# Fitting a helical minibinder to a rhodanese domain

The surface this binder covers runs from a short helix of the target, across a strand and its neighbouring loops, to a patch of leucines and a tryptophan bordered by charged residues. The target is a rhodanese domain-containing protein from Mortierellaceae, and the binder is a 63-residue miniprotein. All structures and binding effects described here come from calculation rather than experiment.

Target sequence: MLANTLRLVRLSTSTTTTFAASAARQKSFPALVQEIKATNKDIHYLSPKDLHALKTEKTAAAQPPHVIDVRERHEVHATGTIPGAIVLPRGILERDVAKFIKQSDSRDVVVYCAGGFRSVLAAESLVRLGYGVKGAGEDGSSSSGSGSSPRVWSLDEGMDGWVKNGFQVEKDGKVSK

Starting binder: QLSPRERIVANSDFRQAANRLREEEPRRFGSEEEFYRELYRRHGDSERFRAGFRIYLERRAAQ

Co-folded model of the target and the binder:
Amino acid sequence: MLANTLRLVRLSTSTTTTFAASAARQKSFPALVQEIKATNKDIHYLSPKDLHALKTEKTAAAQPPHVIDVRERHEVHATGTIPGAIVLPRGILERDVAKFIKQSDSRDVVVYCAGGFRSVLAAESLVRLGYGVKGAGEDGSSSSGSGSSPRVWSLDEGMDGWVKNGFQVEKDGKVSK
Amino acid sequence: QLSPRERIVANSDFRQAANRLREEEPRRFGSEEEFYRELYRRHGDSERFRAGFRIYLERRAAQ
Repeated sequence: MLANTLRLVRLSTSTTTTFAASAARQKSFPALVQEIKATNKDIHYLSPKDLHALKTEKTAAAQPPHVIDVRERHEVHATGTIPGAIVLPRGILERDVAKFIKQSDSRDVVVYCAGGFRSVLAAESLVRLGYGVKGAGEDGSSSSGSGSSPRVWSLDEGMDGWVKNGFQVEKDGKVSK
Repeated sequence: QLSPRERIVANSDFRQAANRLREEEPRRFGSEEEFYRELYRRHGDSERFRAGFRIYLERRAAQ
């Protein structure tokens, strides 16, 4: 009976025992980000040039992505945002995102921070809330094959990369550059 | 012909496969070409993977 119990625990450990492993570990922020990137298949990544193309191409942008700035408000005030971004600082993101974007929304969601690291954790939270994951009745192979299902994206290089590419910035309700 | 979104999706899926292989076998490969050959062996039957790999190579060449 004990050996069978251990086998049943193994069946459940793929989903329920990560708590014990994570409670025993110390890891740096870069290591945590790398672990999320390697293990969470529901978070996707794009470059500033990719995001710019999605926002500016008329035929390709029939449904442009929702864009969320998860930086602290002082960072937003200092630089402005990617045009049309929803400002939702990381500490309130999970509480408030449904006020702006329904979990059933058909558009992609792009989250960004300054450098593309904090936004990986933000994207993980959105995926845990059901954004960009397959709902009841969806087939993972069809989503993988077609690419038509909405996704959650983290922006590589974040706002720093956007500015480095010379793309337009929105500040005080005005778009410039 | 791939739409802009389909290109972005294909590139992202290639990067995820590559990152997963690096994490699974971090010291296995002695060269980039050996690494890319293993990726291609695992995923090369997928048309989307081949498109993503091509896009990755195009972007690398433009740097």

The binder's first helix makes most of the contacts, reaching from target L54 and W153 near its start to target A38 near its end. The third helix adds a salt bridge to target D50. Each design is a substitution in the reference, meaning the best binder so far.

## 1. R20W

Binder R20, late in the first helix, only grazes target A38 and K41. With R20W, predicted binding holds steady versus the reference, here the starting binder.

The tryptophan lies against target K41, but the binder moves and loses contacts elsewhere, including the salt bridge from its R15 to target D156. Gains and losses may cancel, and R20 stays.

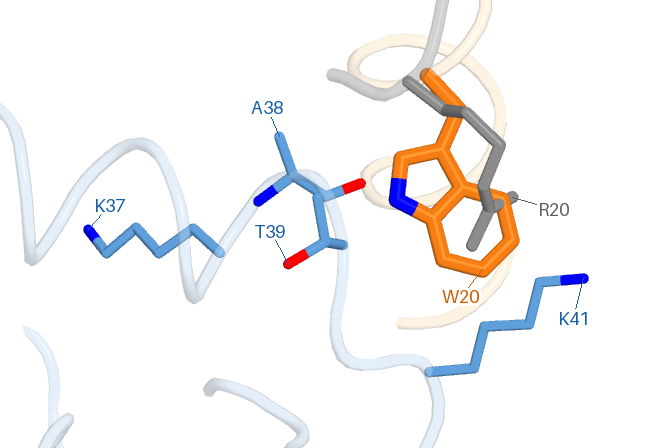
R20W beside target K37, A38, T39 and K41, with the old side chain gray, the new one orange and target residues blue. The close-ups each come from a single predicted structure, whose polar contacts are dashed; the text counts only contacts that most of the models share.

## 2. V9A

Binder V9, in the first helix, rests against target R151 and W153. The binder bearing V9A is predicted to engage the target more tightly than the reference does.

Alanine makes only light contact with those residues, and the binder settles differently. The contacts alone don't explain the gain, though a smaller side chain may let the helix seat more comfortably. V9A is carried forward.

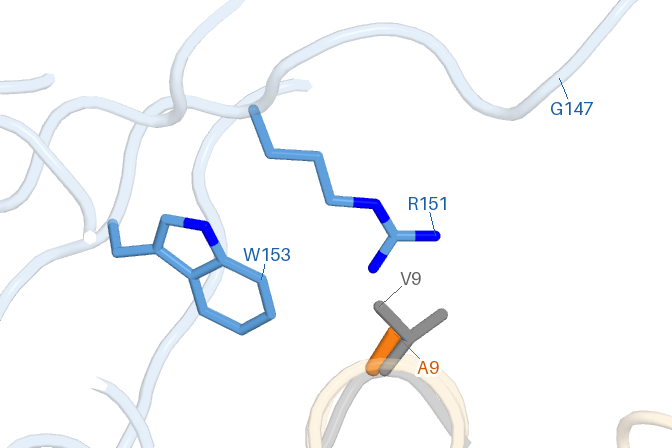
V9A with target G147, R151 and W153.

## 3. R15S

Midway along the first helix, binder R15 forms a salt bridge with target D156 while sitting near the positive charge of target K37. Built into the reference, R15S loosens predicted binding.

Serine finds no lasting partner, and binder S12 trades its hydrogen bond to the backbone of target Y45 for one to H44. Losing the salt bridge probably costs more than is gained by easing repulsion from K37. We keep R15.

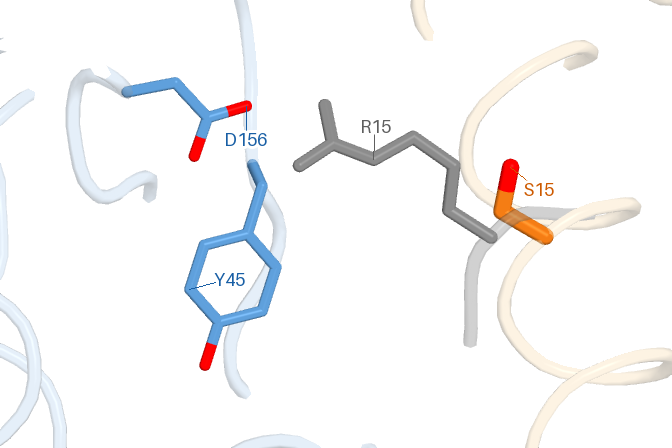
R15S with target Y45 and D156.

## 4. R5S

Near the start of the first helix, binder R5 pairs with target D108 and hydrogen-bonds to the backbone of target S149, close to the like-charged target R151. If R5S is tested, it should come out far behind the reference.

The model cannot place this variant reliably, so there are no new contacts to interpret. Serine lacks both the charge and the reach of arginine, which plausibly leaves this end of the helix untethered. R5 stays.

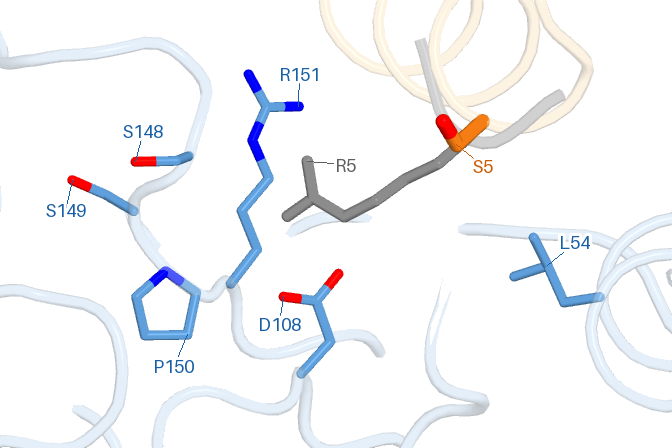
R5S with target L54, D108, S148, S149, P150 and R151.

## 5. I8T

One helical turn along, binder I8 nestles against target D50, L54 and W153. Following I8T, the binder is expected to bind much less tightly.

Threonine touches target L46, D50 and W153 but loses L54. The binder shifts, and its R5 lets go of the target S149 backbone. Threonine keeps isoleucine's branching but is smaller and polar, probably a poor match for this largely hydrophobic patch. I8 is retained.

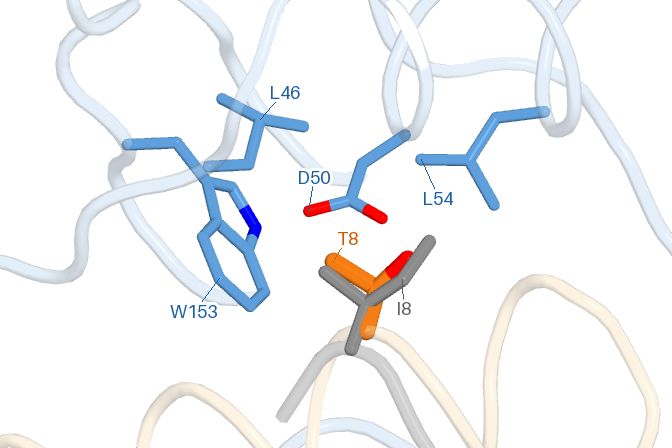
I8T with target L46, D50, L54 and W153.

## 6. A9I

Binder A9 just brushes target R151 and W153. For A9I, the prediction is weaker binding than the reference.

Isoleucine restores fuller contact with both residues, while binder N19, farther along the helix, loses touch with target A38. Alanine has now outperformed both valine and isoleucine, suggesting that branched bulk here interferes with how the helix lies. Alanine's greater helix propensity may also help, and it stays.

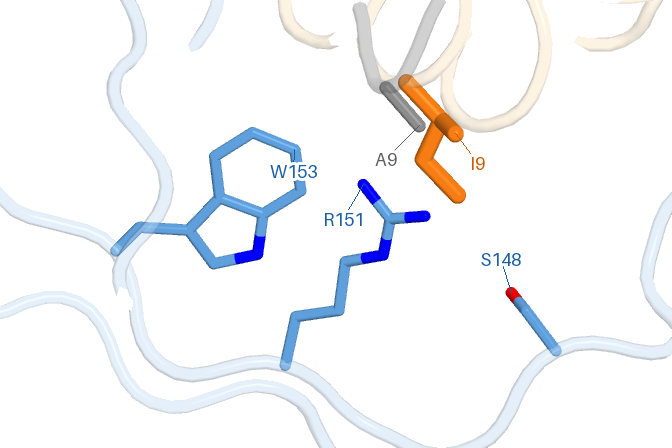
A9I with target S148, R151 and W153.

## 7. R15V

This substitution replaces the binder arginine that pairs with target D156 beside K37. With R15V, modelled binding deteriorates versus the reference.

Valine makes no persistent contact, and the binder repositions, picking up contacts that include its E33 against target L6. These evidently don't compensate. Like serine, valine is short and uncharged, and so probably cannot make use of D156. R15 remains.

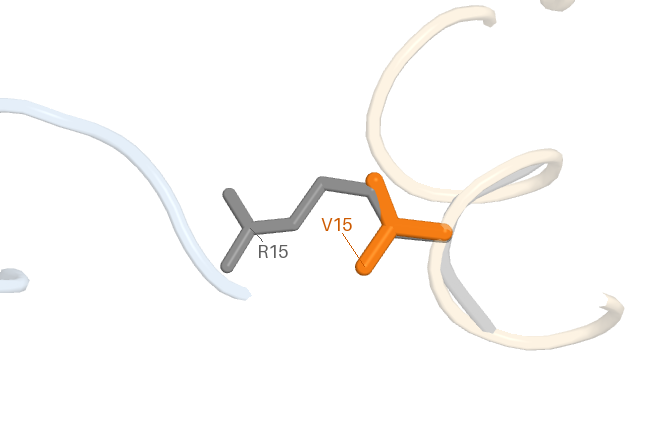
R15V, with the old binder overlaid on the new pose and no target residue near enough to draw.

## 8. I8Y

Here an aromatic ring replaces binder I8, which sits against target D50, L54 and W153. The binder bearing I8Y is predicted to engage the target far less tightly than the reference does.

No trustworthy binding arrangement emerges. A reasonable inference is that the long, rigid tyrosine cannot fit the space that isoleucine occupies. The reference is unchanged.

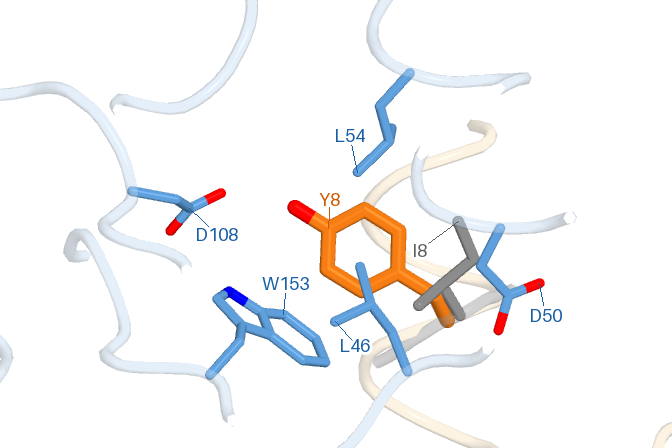
I8Y overlaid on the earlier design's pose, with target L46, D50, L54, D108 and W153.

## 9. R20I

Binder R20 still makes only glancing contact with target A38 and K41. Introduced into the reference, R20I weakens predicted binding.

Isoleucine leans on target K41, as tryptophan did, but binder Q16 loses a hydrogen bond to target H44 and binder N19 leaves target A38. Branching next to the backbone may disturb this stretch of helix, although the contacts don't establish a cause. We keep R20.

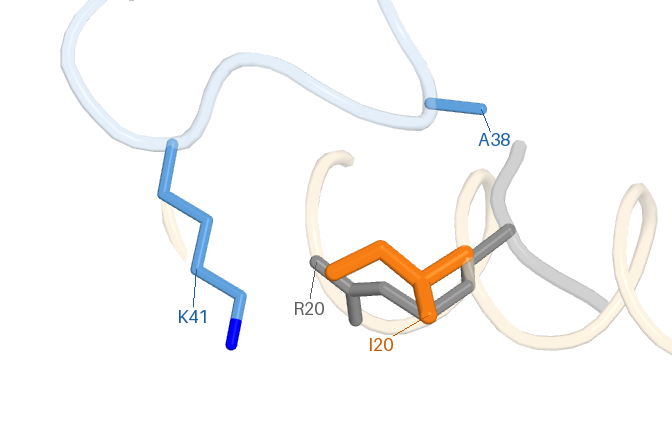
R20I with target A38 and K41.

## 10. E23Y

At the far end of the first helix, binder E23 touches target A38. E23Y is expected to come out ahead of the reference.

Tyrosine spreads across target E35, A38 and T39, with no contact changes elsewhere. Its ring likely covers this face of the target helix better than glutamate can, and it also removes a negative charge near target E35. E23Y joins V9A in the reference.

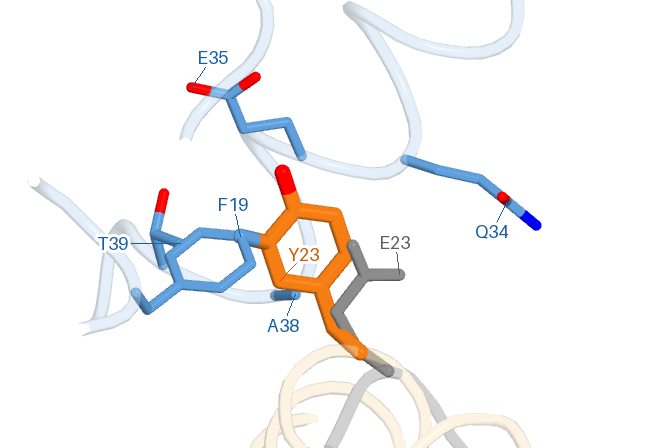
E23Y with target F19, Q34, E35, A38 and T39.

## 11. R27G

Binder R27 lies in the loop after the first helix and has no lasting contact with the target. Following R27G, the binder is predicted to bind about as tightly as the reference.

Glycine makes no steady contact either, as one would expect for a position outside the interface. With nothing gained, R27 stays.

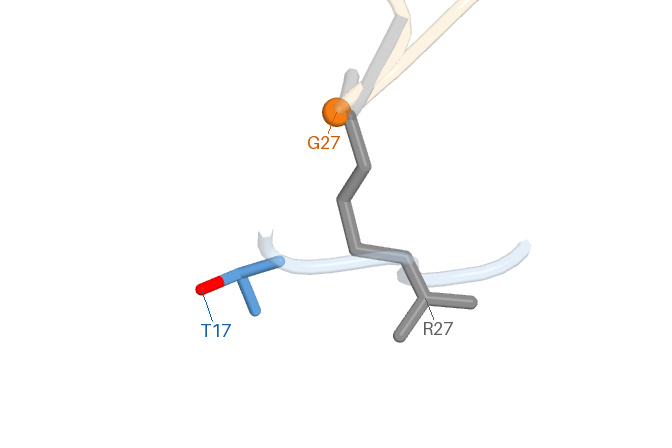
R27G near target T17, with the old binder overlaid on the new pose.

## 12. Q16T

Binder Q16, in the first helix, lies against target K41 and hydrogen-bonds to target H44 and the backbones of K41 and I43. For Q16T, the prediction is no real difference from the reference.

Threonine keeps the contact with K41 but gives up the hydrogen bonds, and the binder shifts. Those bonds may be worth little overall, since water can satisfy the same groups on an exposed surface. Q16 is retained.

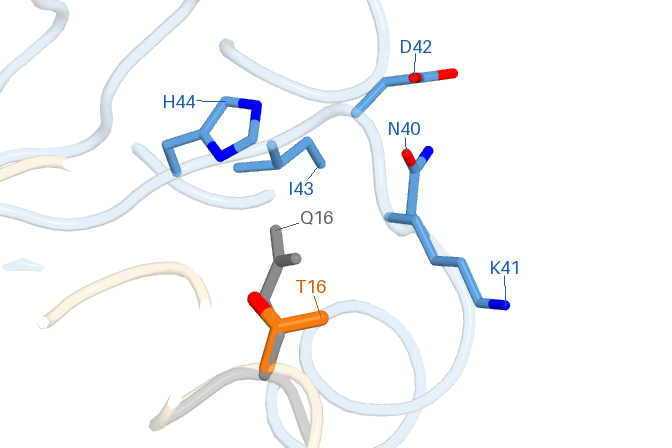
Q16T with target N40, K41, D42, I43 and H44.

## 13. R59Y

From the third helix, binder R59 forms a salt bridge with target D50. With R59Y, computed binding declines relative to the reference.

Tyrosine touches D50 and hydrogen-bonds to it, while the binder moves and gains contacts that include target L6 and V9. A neutral hydroxyl is probably an inadequate replacement for a positive charge opposite this aspartate. R59 stays.

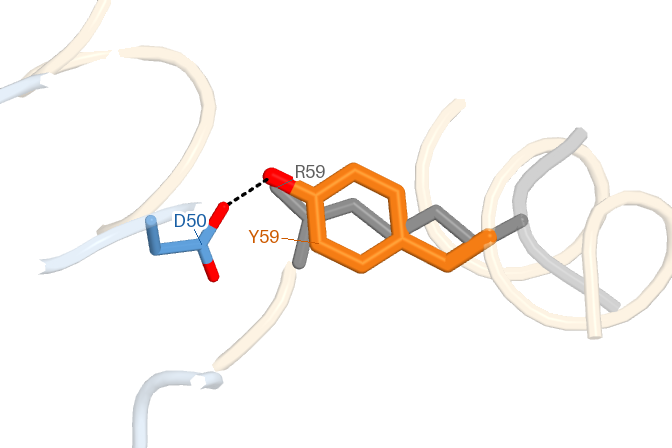
R59Y and target D50, with the old binder overlaid on the new pose.

## 14. R20L

In the current reference, binder R20 skims target A38 and T39. The binder bearing R20L is predicted to engage the target about as tightly as the reference does.

Leucine only brushes A38. The binder adjusts, and its Q16 exchanges backbone hydrogen bonds to target K41 and I43 for one to A38. Position 20 looks peripheral, and leucine may be tolerated because it suits a helix better than isoleucine does. R20 is kept.

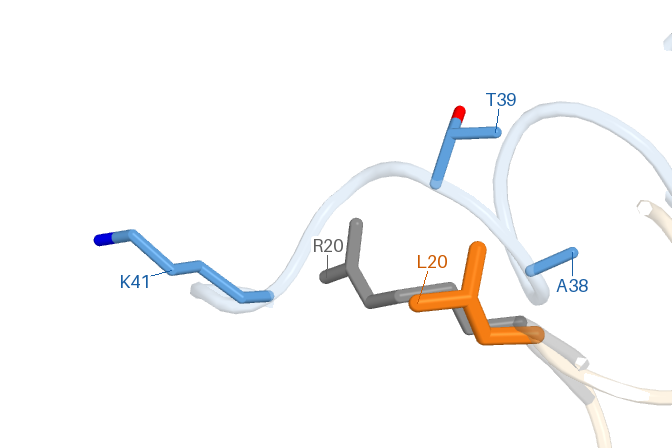
R20L with target A38, T39 and K41.

## 15. R15K

Lysine preserves the positive charge of binder R15, the partner of target D156 and neighbour of target K37. Placed in the reference, R15K loosens predicted binding.

The salt bridge to D156 survives, but the binder changes position. Charge alone therefore seems insufficient: arginine's longer reach and broad guanidinium group may allow the pairing at a better geometry. We keep R15.

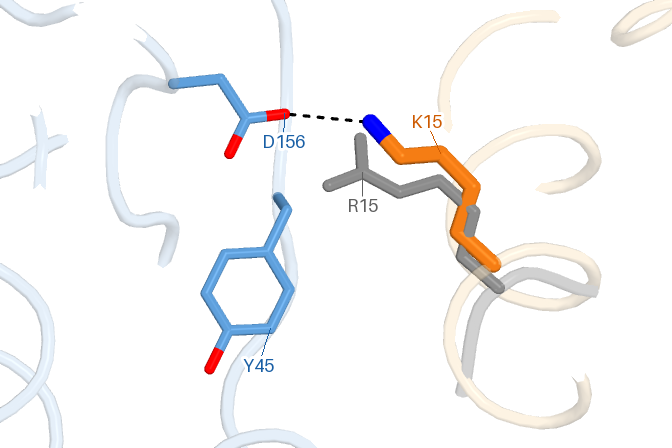
R15K with target Y45 and D156.

## 16. R15E

This substitution reverses the charge of binder R15, which sits between the acidic target D156 and the basic target K37. R15E is expected to fall behind the reference.

Glutamate ends up near D156, turning an attraction into a likely repulsion, and the binder shifts without forming a salt bridge to K37. Together with the serine, valine and lysine results, this points to a preference for arginine itself, which stays.

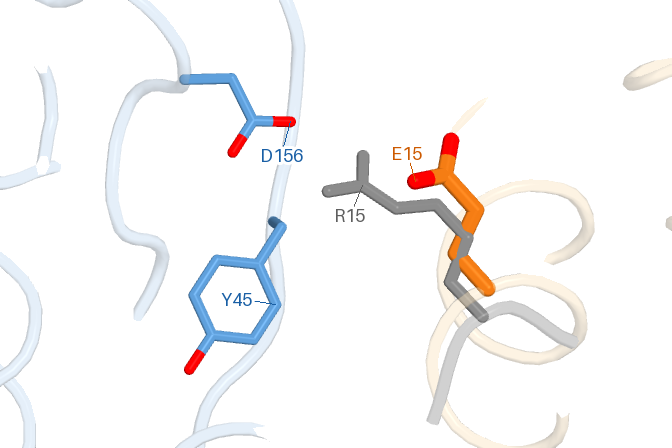
R15E with target Y45 and D156.

## 17. I8L

Leucine is an isomer of the isoleucine at binder position 8, which contacts target D50, L54 and W153. Following I8L, the binder is predicted to bind far less tightly.

Leucine touches the same target residues, though the binder is displaced, so the contacts don't account for so large a loss. Since threonine and tyrosine also fare badly, the patch probably selects for isoleucine's exact shape as well as its hydrophobicity. I8 remains.

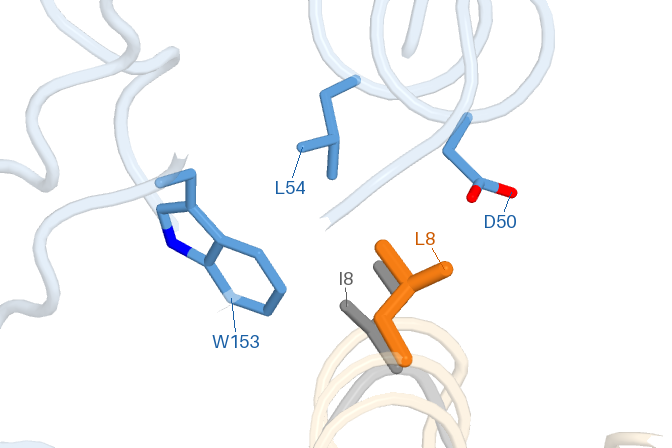
I8L with target D50, L54 and W153, the old binder overlaid on the new pose.

## 18. N19W

Binder N19, in the first helix, makes only slight contact with target K37 and A38. For N19W, the prediction is tighter binding than the reference.

Tryptophan lies against target K37 and Y45, where its indole can plausibly cover both the lysine's aliphatic stem and the aromatic ring. Elsewhere, binder E6 replaces D13 as the salt-bridge partner of target R151, binder R5 gains a hydrogen bond to target S148, and binder Q16 leaves target K41. These adjustments may contribute too. N19W is carried forward.

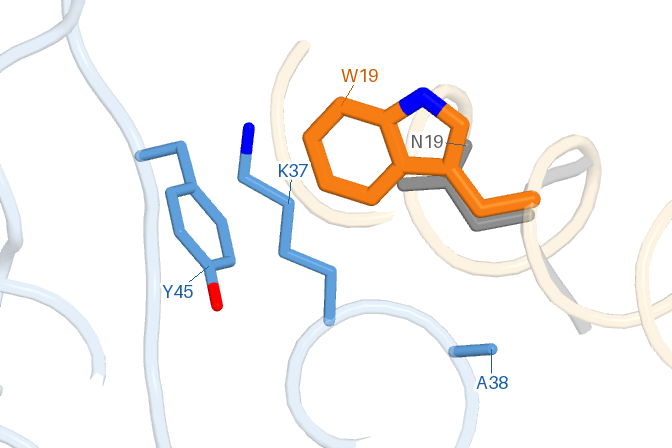
N19W with target K37, A38 and Y45.

## What this target wants from a binder

The best design overall is V9A+N19W+E23Y. It is predicted to bind far better than the starting binder, and its interface is modelled with confidence.

Final binder: QLSPRERIAANSDFRQAAWRLRYEEPRRFGSEEEFYRELYRRHGDSERFRAGFRIYLERRAAQ

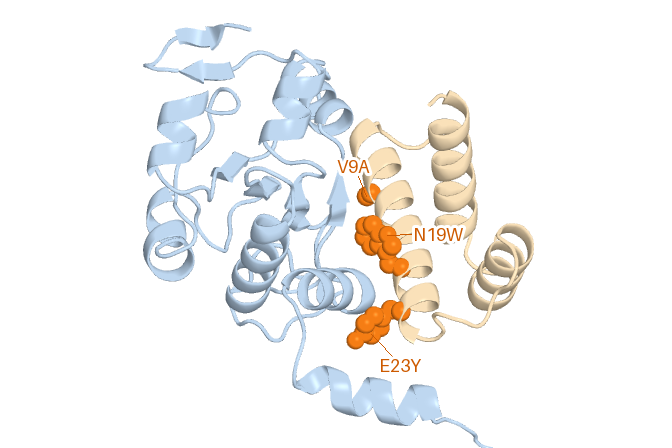
The final complex, with the target pale blue, the binder pale orange and the side chains that differ from the start as orange spheres.

The predictions favor a helix anchored near its start by R5, which reaches target D108 and the S148–S149 loop, and by I8, which fits among target L46, D50, L54 and W153. Replacing either brings the largest predicted losses, even when isoleucine merely becomes leucine. Next door, binder position 9 does best with a small alanine facing target R151 and W153.

They also favor arginine at binder positions 15 and 59, opposite target D156 and D50. Toward the far end of the first helix, aromatic side chains improve predicted binding: W19 against target K37 and Y45, and Y23 across target Q34, E35, A38 and T39. Binder positions 16, 20 and 27 tolerate some change, though none of the substitutions tried there helps.

The things to avoid, on these predictions, are shortening R5, reshaping I8, putting valine or isoleucine at position 9 or isoleucine at position 20, and giving up R15 or R59, even for a side chain that still reaches the same aspartate.